# Mutating a minibinder against a BetI-type repressor protein

The target is the BetI-type transcriptional repressor C-terminal domain-containing protein from *Rhodococcus hoagii*.

Target sequence: MRHYFPNSEDMLAEALSLARAQQRRRIDSMVVSATPQQHVKQLWREALPLTEESRLEAQVWLAVQVAIKTTRVAEVLDSIDAELDHLCEWTATVLAPASAPAVTGAEIRAFTDGLTMNAVLRPRTFSFDQVAILFDSYLARLQ

Starting minibinder: MSKREELRKYFESFSLPELIVFIAVFELFLFYLKNDDDDDDPEAREFKEVALEVLEEVLEKKEKQ

All structures and changes in binding described here are computed predictions, not measurements.

## 1. Val21Phe

Val21, in the binder's second helix, rests against the target's Leu12 and Ala63. With phenylalanine there, predicted binding is weaker. The variant cannot be placed reliably on the target, perhaps because the ring is too bulky for this spot.

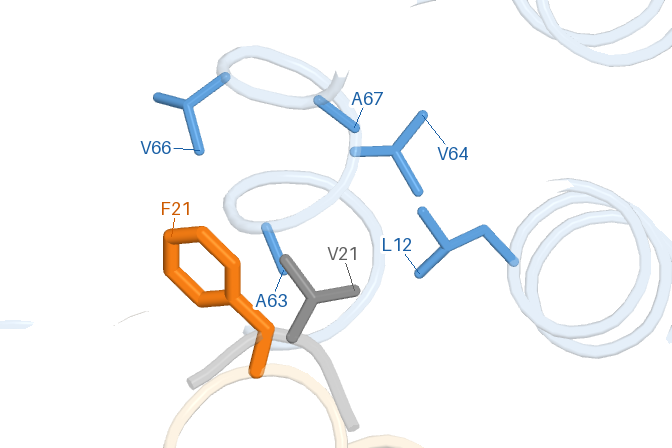
Val21Phe, with the old side chain gray, the new one orange, and target residues including Leu12, Ala63 and Val64 blue. Each close-up shows one of several predicted models, with close polar atoms joined by dashes; the text goes by what most predictions agree on, which may be fewer bonds.

## 2. Lys3Leu

Leucine replaces Lys3, a first-helix residue with no lasting target contact. Predicted affinity is essentially unchanged, so the starting design stays. Although a few contacts shift elsewhere, the leucine does not engage the target either.

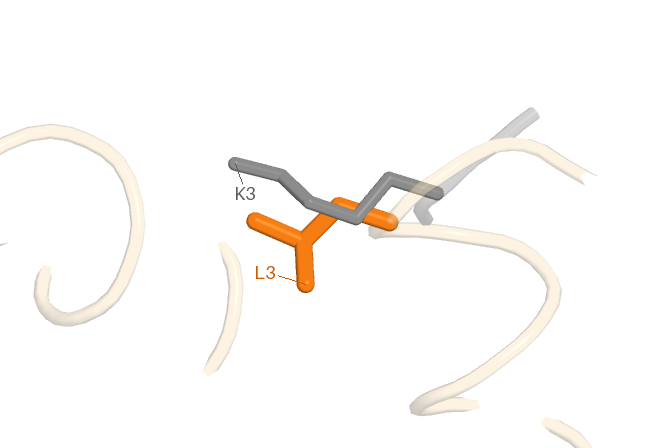
Lys3Leu, with the old binder overlaid on the new pose and no target residue near enough to draw.

## 3. Phe31Tyr

This mutation adds a hydroxyl to Phe31, a second-helix residue lying against the target's Glu52, Glu53 and Leu56. It is expected to help, and the variant becomes the best design so far. Tyrosine keeps the same partners, while binder Phe22 gains contact with target Leu12. A ring with a polar tip plausibly suits this partly charged patch.

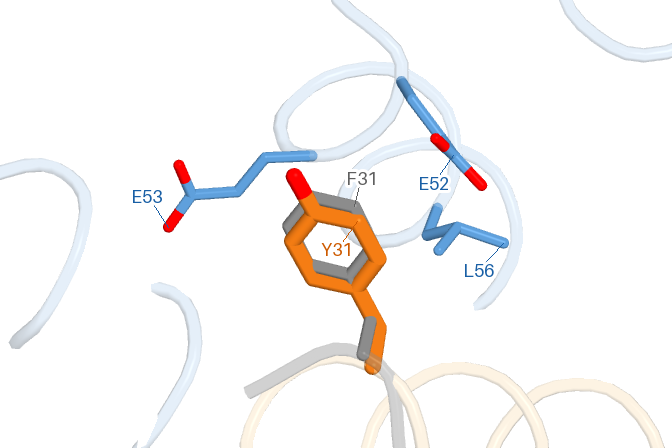
Phe31Tyr beside target Glu52, Glu53 and Leu56.

## 4. Tyr32Phe and Phe47Tyr

Binder Tyr32, in the second helix, touches target Leu18, Gln22 and Glu53 and hydrogen-bonds to Glu57. Phe47, in the third, meets target Met1, Tyr4 and Phe5. When the two exchange residue types, predicted affinity falls sharply, and no dependable complex emerges. Losing the bond to Glu57 is a likely cause, though neither mutation is isolated.

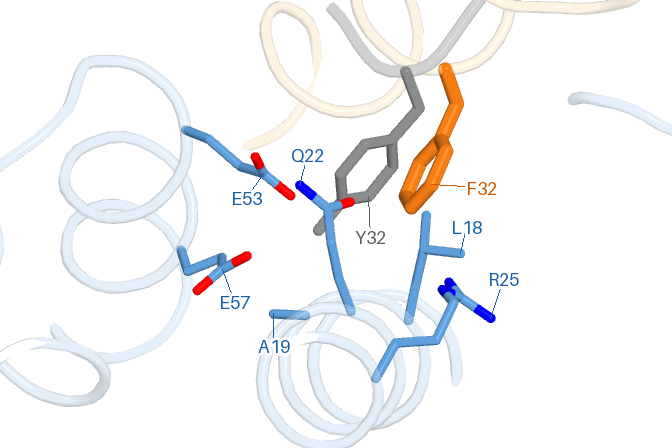
Tyr32Phe among target residues including Leu18, Gln22, Glu53 and Glu57.

## 5. Tyr32Leu

Here Tyr32 alone changes, giving up the ring beside target Leu18 and the hydroxyl bonded to target Glu57. The leucine variant is predicted to bind far more weakly. Its placement is uncertain, but the result suggests that hydrophobicity alone is insufficient here.

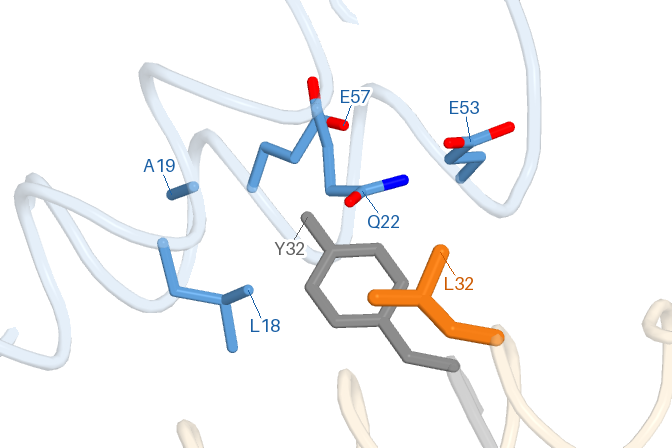
Tyr32Leu with target Leu18, Ala19, Gln22, Glu53 and Glu57.

## 6. Phe11Met and Tyr31Lys

Methionine replaces first-helix Phe11, which touches target Phe5, and lysine replaces Tyr31 beside target Glu52, Glu53 and Leu56. The predicted effect is strongly negative, leaving no trustworthy binding geometry. A charge that complements the glutamates may not make up for lost aromatic packing at either position.

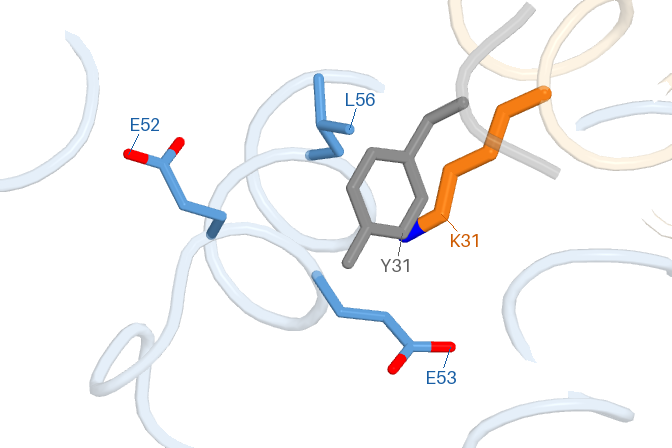
Tyr31Lys near target Glu52, Glu53 and Leu56.

## 7. Phe11His, Lys34Tyr and Phe47Leu

Binder Phe11 and Phe47 both touch target Phe5, while second-helix Lys34 has no regular partner. Changing all three is expected to hurt badly, and the complex is poorly defined. Disturbed packing near the target's N terminus, or within the binder, could be responsible.

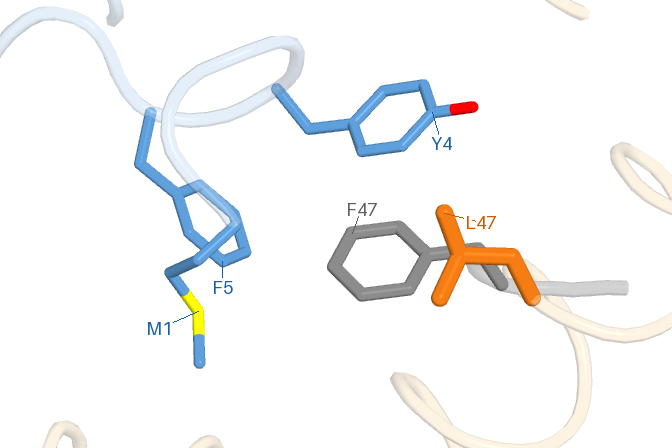
Phe47Leu overlaid on the earlier design's pose, with target Met1, Tyr4 and Phe5.

## 8. Val25Tyr

Tyrosine replaces Val25, which faces target Met11 and Ala15 from the middle of the second helix. Predicted affinity falls. The ring reaches target Pro6, Ala15 and Leu18, but binder Phe22 loses target Ser8 and Leu12, and binder Phe26 loses target Met11. The extra bulk seems to displace its neighbours.

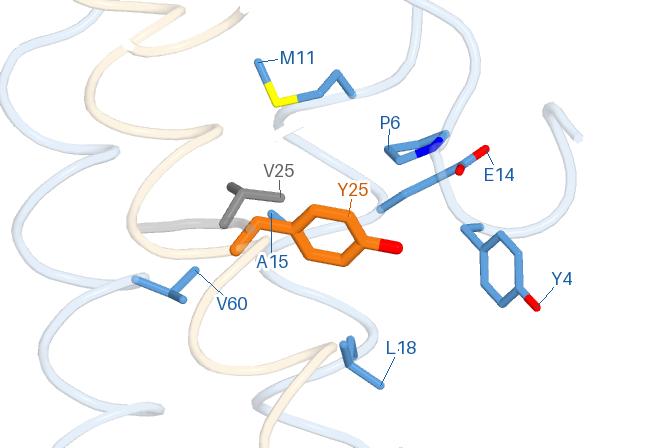
Val25Tyr among target residues including Pro6, Met11, Ala15 and Leu18.

## 9. Val21Thr, Glu27Asp and Leu28Gln

Along the binder's second helix, Val21 touches target Leu12, Ala63 and Val64, Glu27 hydrogen-bonds to target Gln59, and Leu28 sits against target Leu56, Glu57 and Val60. With all three mutated, predicted binding is much weaker and the binder's position is unresolved. Polar groups probably fit these largely hydrophobic patches poorly, and aspartate may fall short of Gln59.

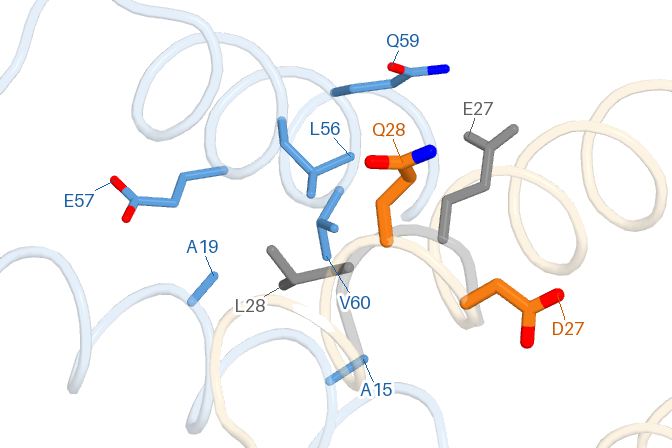
Leu28Gln and Glu27Asp with target residues including Leu56, Glu57, Gln59 and Val60.

## 10. Ala24Arg, Glu27Asp and Lys34Ala

On the same helix, Ala24 nestles against target Gln59 and Val60, Glu27 bonds to that glutamine, and Lys34 makes no persistent contact. Together, the mutations are expected to hurt greatly. No convincing complex is modelled. Arginine may crowd the alanine's space, though the other changes could contribute.

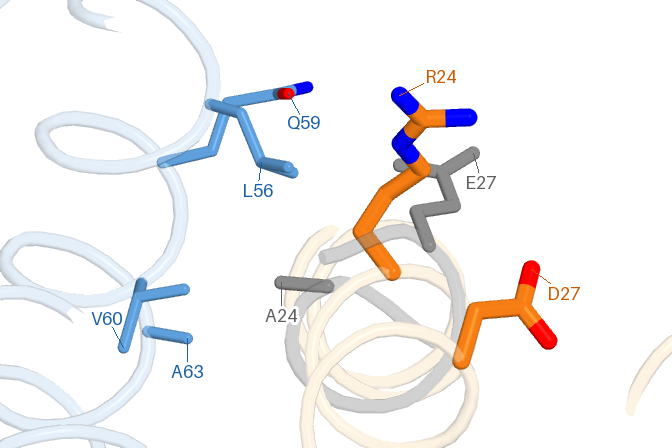
Ala24Arg and Glu27Asp beside target Leu56, Gln59, Val60 and Ala63.

## 11. Glu18Ala, Phe26Met and Ala44Lys

In the second helix, Glu18 touches target Ile68 and Phe26 touches target Phe5 and Met11. Third-helix Ala44 has no consistent partner. This variant is predicted to bind more weakly. The methionine retains only Met11, and neither other new residue engages the target, so reduced packing is a reasonable explanation.

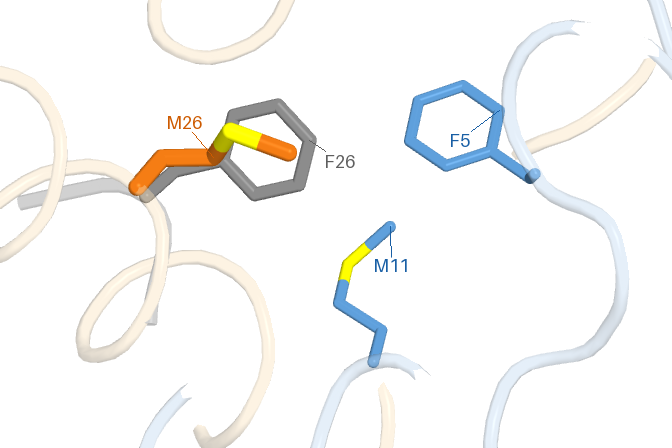
Phe26Met with target Phe5 and Met11.

## 12. Ala24Ser, Tyr31Arg and Tyr32Leu

These mutations alter the alanine facing target Gln59 and Val60 and both tyrosines around target Glu53. Predicted affinity falls steeply, with no reliable arrangement of the two proteins. Tyr32Leu did similar damage alone, so little can be inferred about the other two.

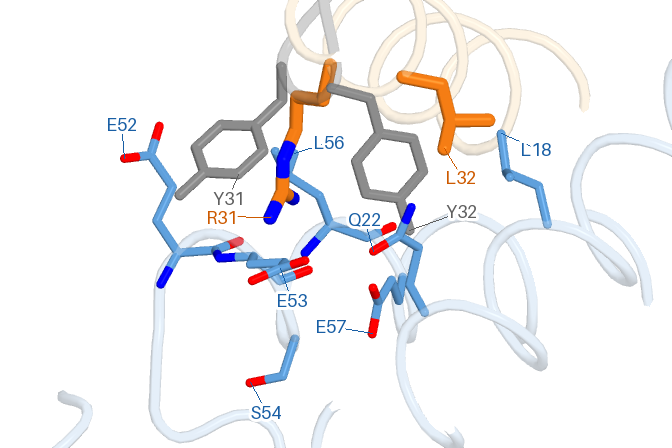
Tyr32Leu and Tyr31Arg overlaid on the earlier design's pose, with target residues including Leu18, Glu53, Leu56 and Glu57.

## 13. Phe22His and Phe47Tyr

Second-helix Phe22 lies against target Ser8, Met11 and Leu12, and binder Phe47 against target Met1, Tyr4 and Phe5. With histidine and tyrosine in their places, the variant is predicted to bind much more tightly. Both join Phe31Tyr in the best design so far.

His22 hydrogen-bonds to target Ser8 and still touches Met11, while Tyr47 keeps only target Phe5. Giving the serine a polar partner may explain the gain, but neither mutation can be credited separately.

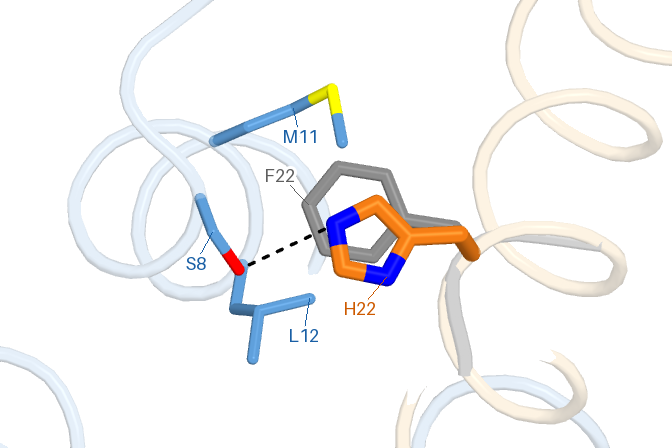
Phe22His beside target Ser8, Met11 and Leu12.

## 14. Asn35Lys

Lysine replaces Asn35, a second-helix residue without a stable target contact. The predicted effect is negative, despite a new salt bridge to target Glu53. Binder Tyr32 gains a hydrogen bond to Glu53 but loses its packing against target Glu57, and binder Val25 loses target Val60. These shifts may cost more than the charge pair returns.

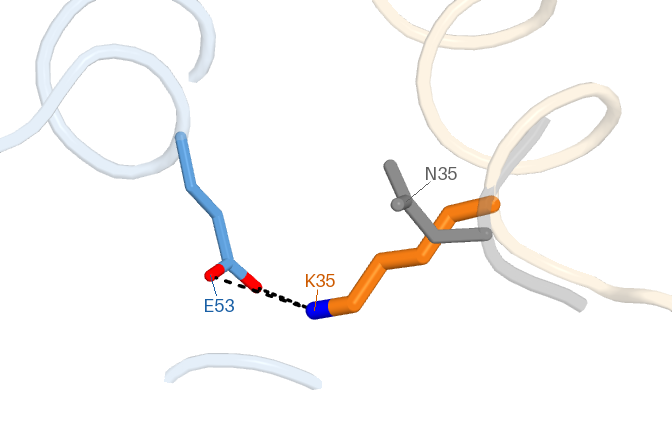
Asn35Lys with target Glu53.

## 15. Val25Ala

Binder Val25 now contacts target Met11, Ala15 and Val60. Trimming it to alanine makes predicted binding far weaker. Alanine only grazes those residues, and new contacts from binder Leu28 to target Leu18 and Ala19 apparently fail to compensate. Since tyrosine also lost ground, this site seems to need a medium-sized side chain.

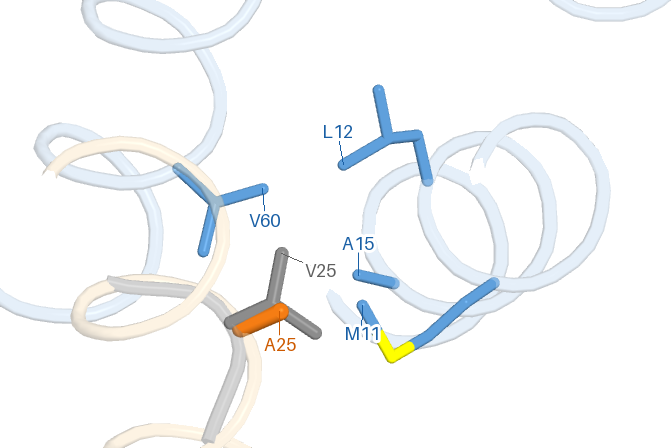
Val25Ala among target Met11, Leu12, Ala15 and Val60.

## 16. Tyr32Leu

This mutation returns in the design carrying His22 and Tyr47, where Tyr32 still hydrogen-bonds to target Glu57. Again it is expected to hurt severely. This time the contacts can be read: leucine keeps target Leu18, Gln22 and Glu53 but loses Glu57 entirely, suggesting that reaching this glutamate matters.

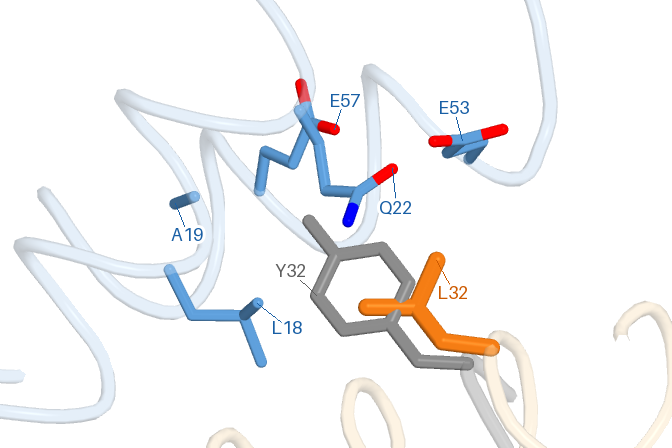
Tyr32Leu beside target Leu18, Ala19, Gln22, Glu53 and Glu57.

## 17. Ser15Thr, Val21Ala and Phe29Leu

Binder Ser15 sits in a loop with no lasting target contact. In the second helix, Val21 touches target Leu12, Ala63, Val64 and Ala67, and Phe29 touches target Met11, Ala15 and Leu18. Predicted affinity rises with the three mutations, and all are kept.

Ala21 retains target Ala63 and Val64, while Leu29 merely brushes target Leu18. Binder Pro17 gains target Ala67, and His22 gains target Leu12. Smaller side chains may let the helix settle closer, though their individual effects are unknown.

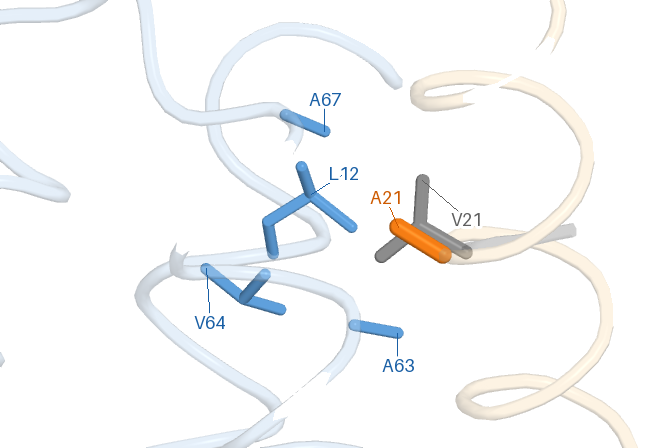
Val21Ala with target Leu12, Ala63, Val64 and Ala67.

## What this target wants from a binder

The best design overall is variant 17, carrying Ser15Thr, Val21Ala, Phe22His, Phe29Leu, Phe31Tyr and Phe47Tyr. Its interface is modelled with confidence, and its predicted binding is far stronger than the starting design's.

Final sequence: MSKREELRKYFESFTLPELIAHIAVFELLLYYLKNDDDDDDPEAREYKEVALEVLEEVLEKKEKQ

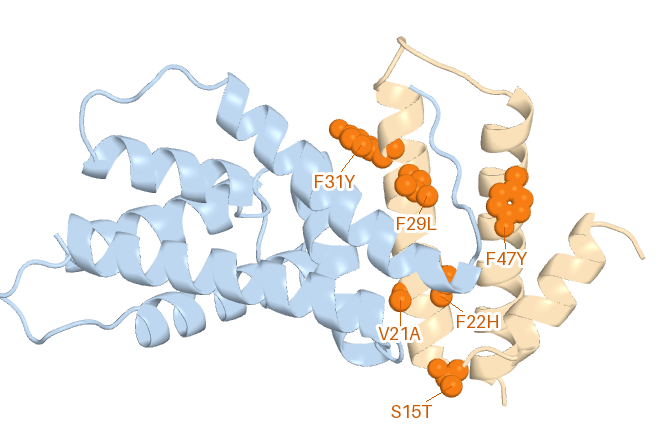
The final complex, with the target pale blue, the binder pale orange and side chains that differ from the start as orange spheres.

The predictions favor an interface carried by the binder's second helix. The clearest preferences are tyrosine at 32, bonded to target Glu57, tyrosine at 31, beside target Glu52 and Glu53, and a medium-sized hydrophobic residue such as valine at 25.

Combined mutations give more tentative support to histidine at 22, small residues at 21 and 24, phenylalanine at 26, leucine at 28, and a glutamate at 27 that reaches target Gln59. In the final model, His22 lies against target Met11 and Leu12 without the Ser8 hydrogen bond, so that bond may be dispensable.

The predictions argue against large rings at 21 or 25, shrinking 25 to alanine, replacing Tyr32, and adding a salt bridge at the expense of existing packing.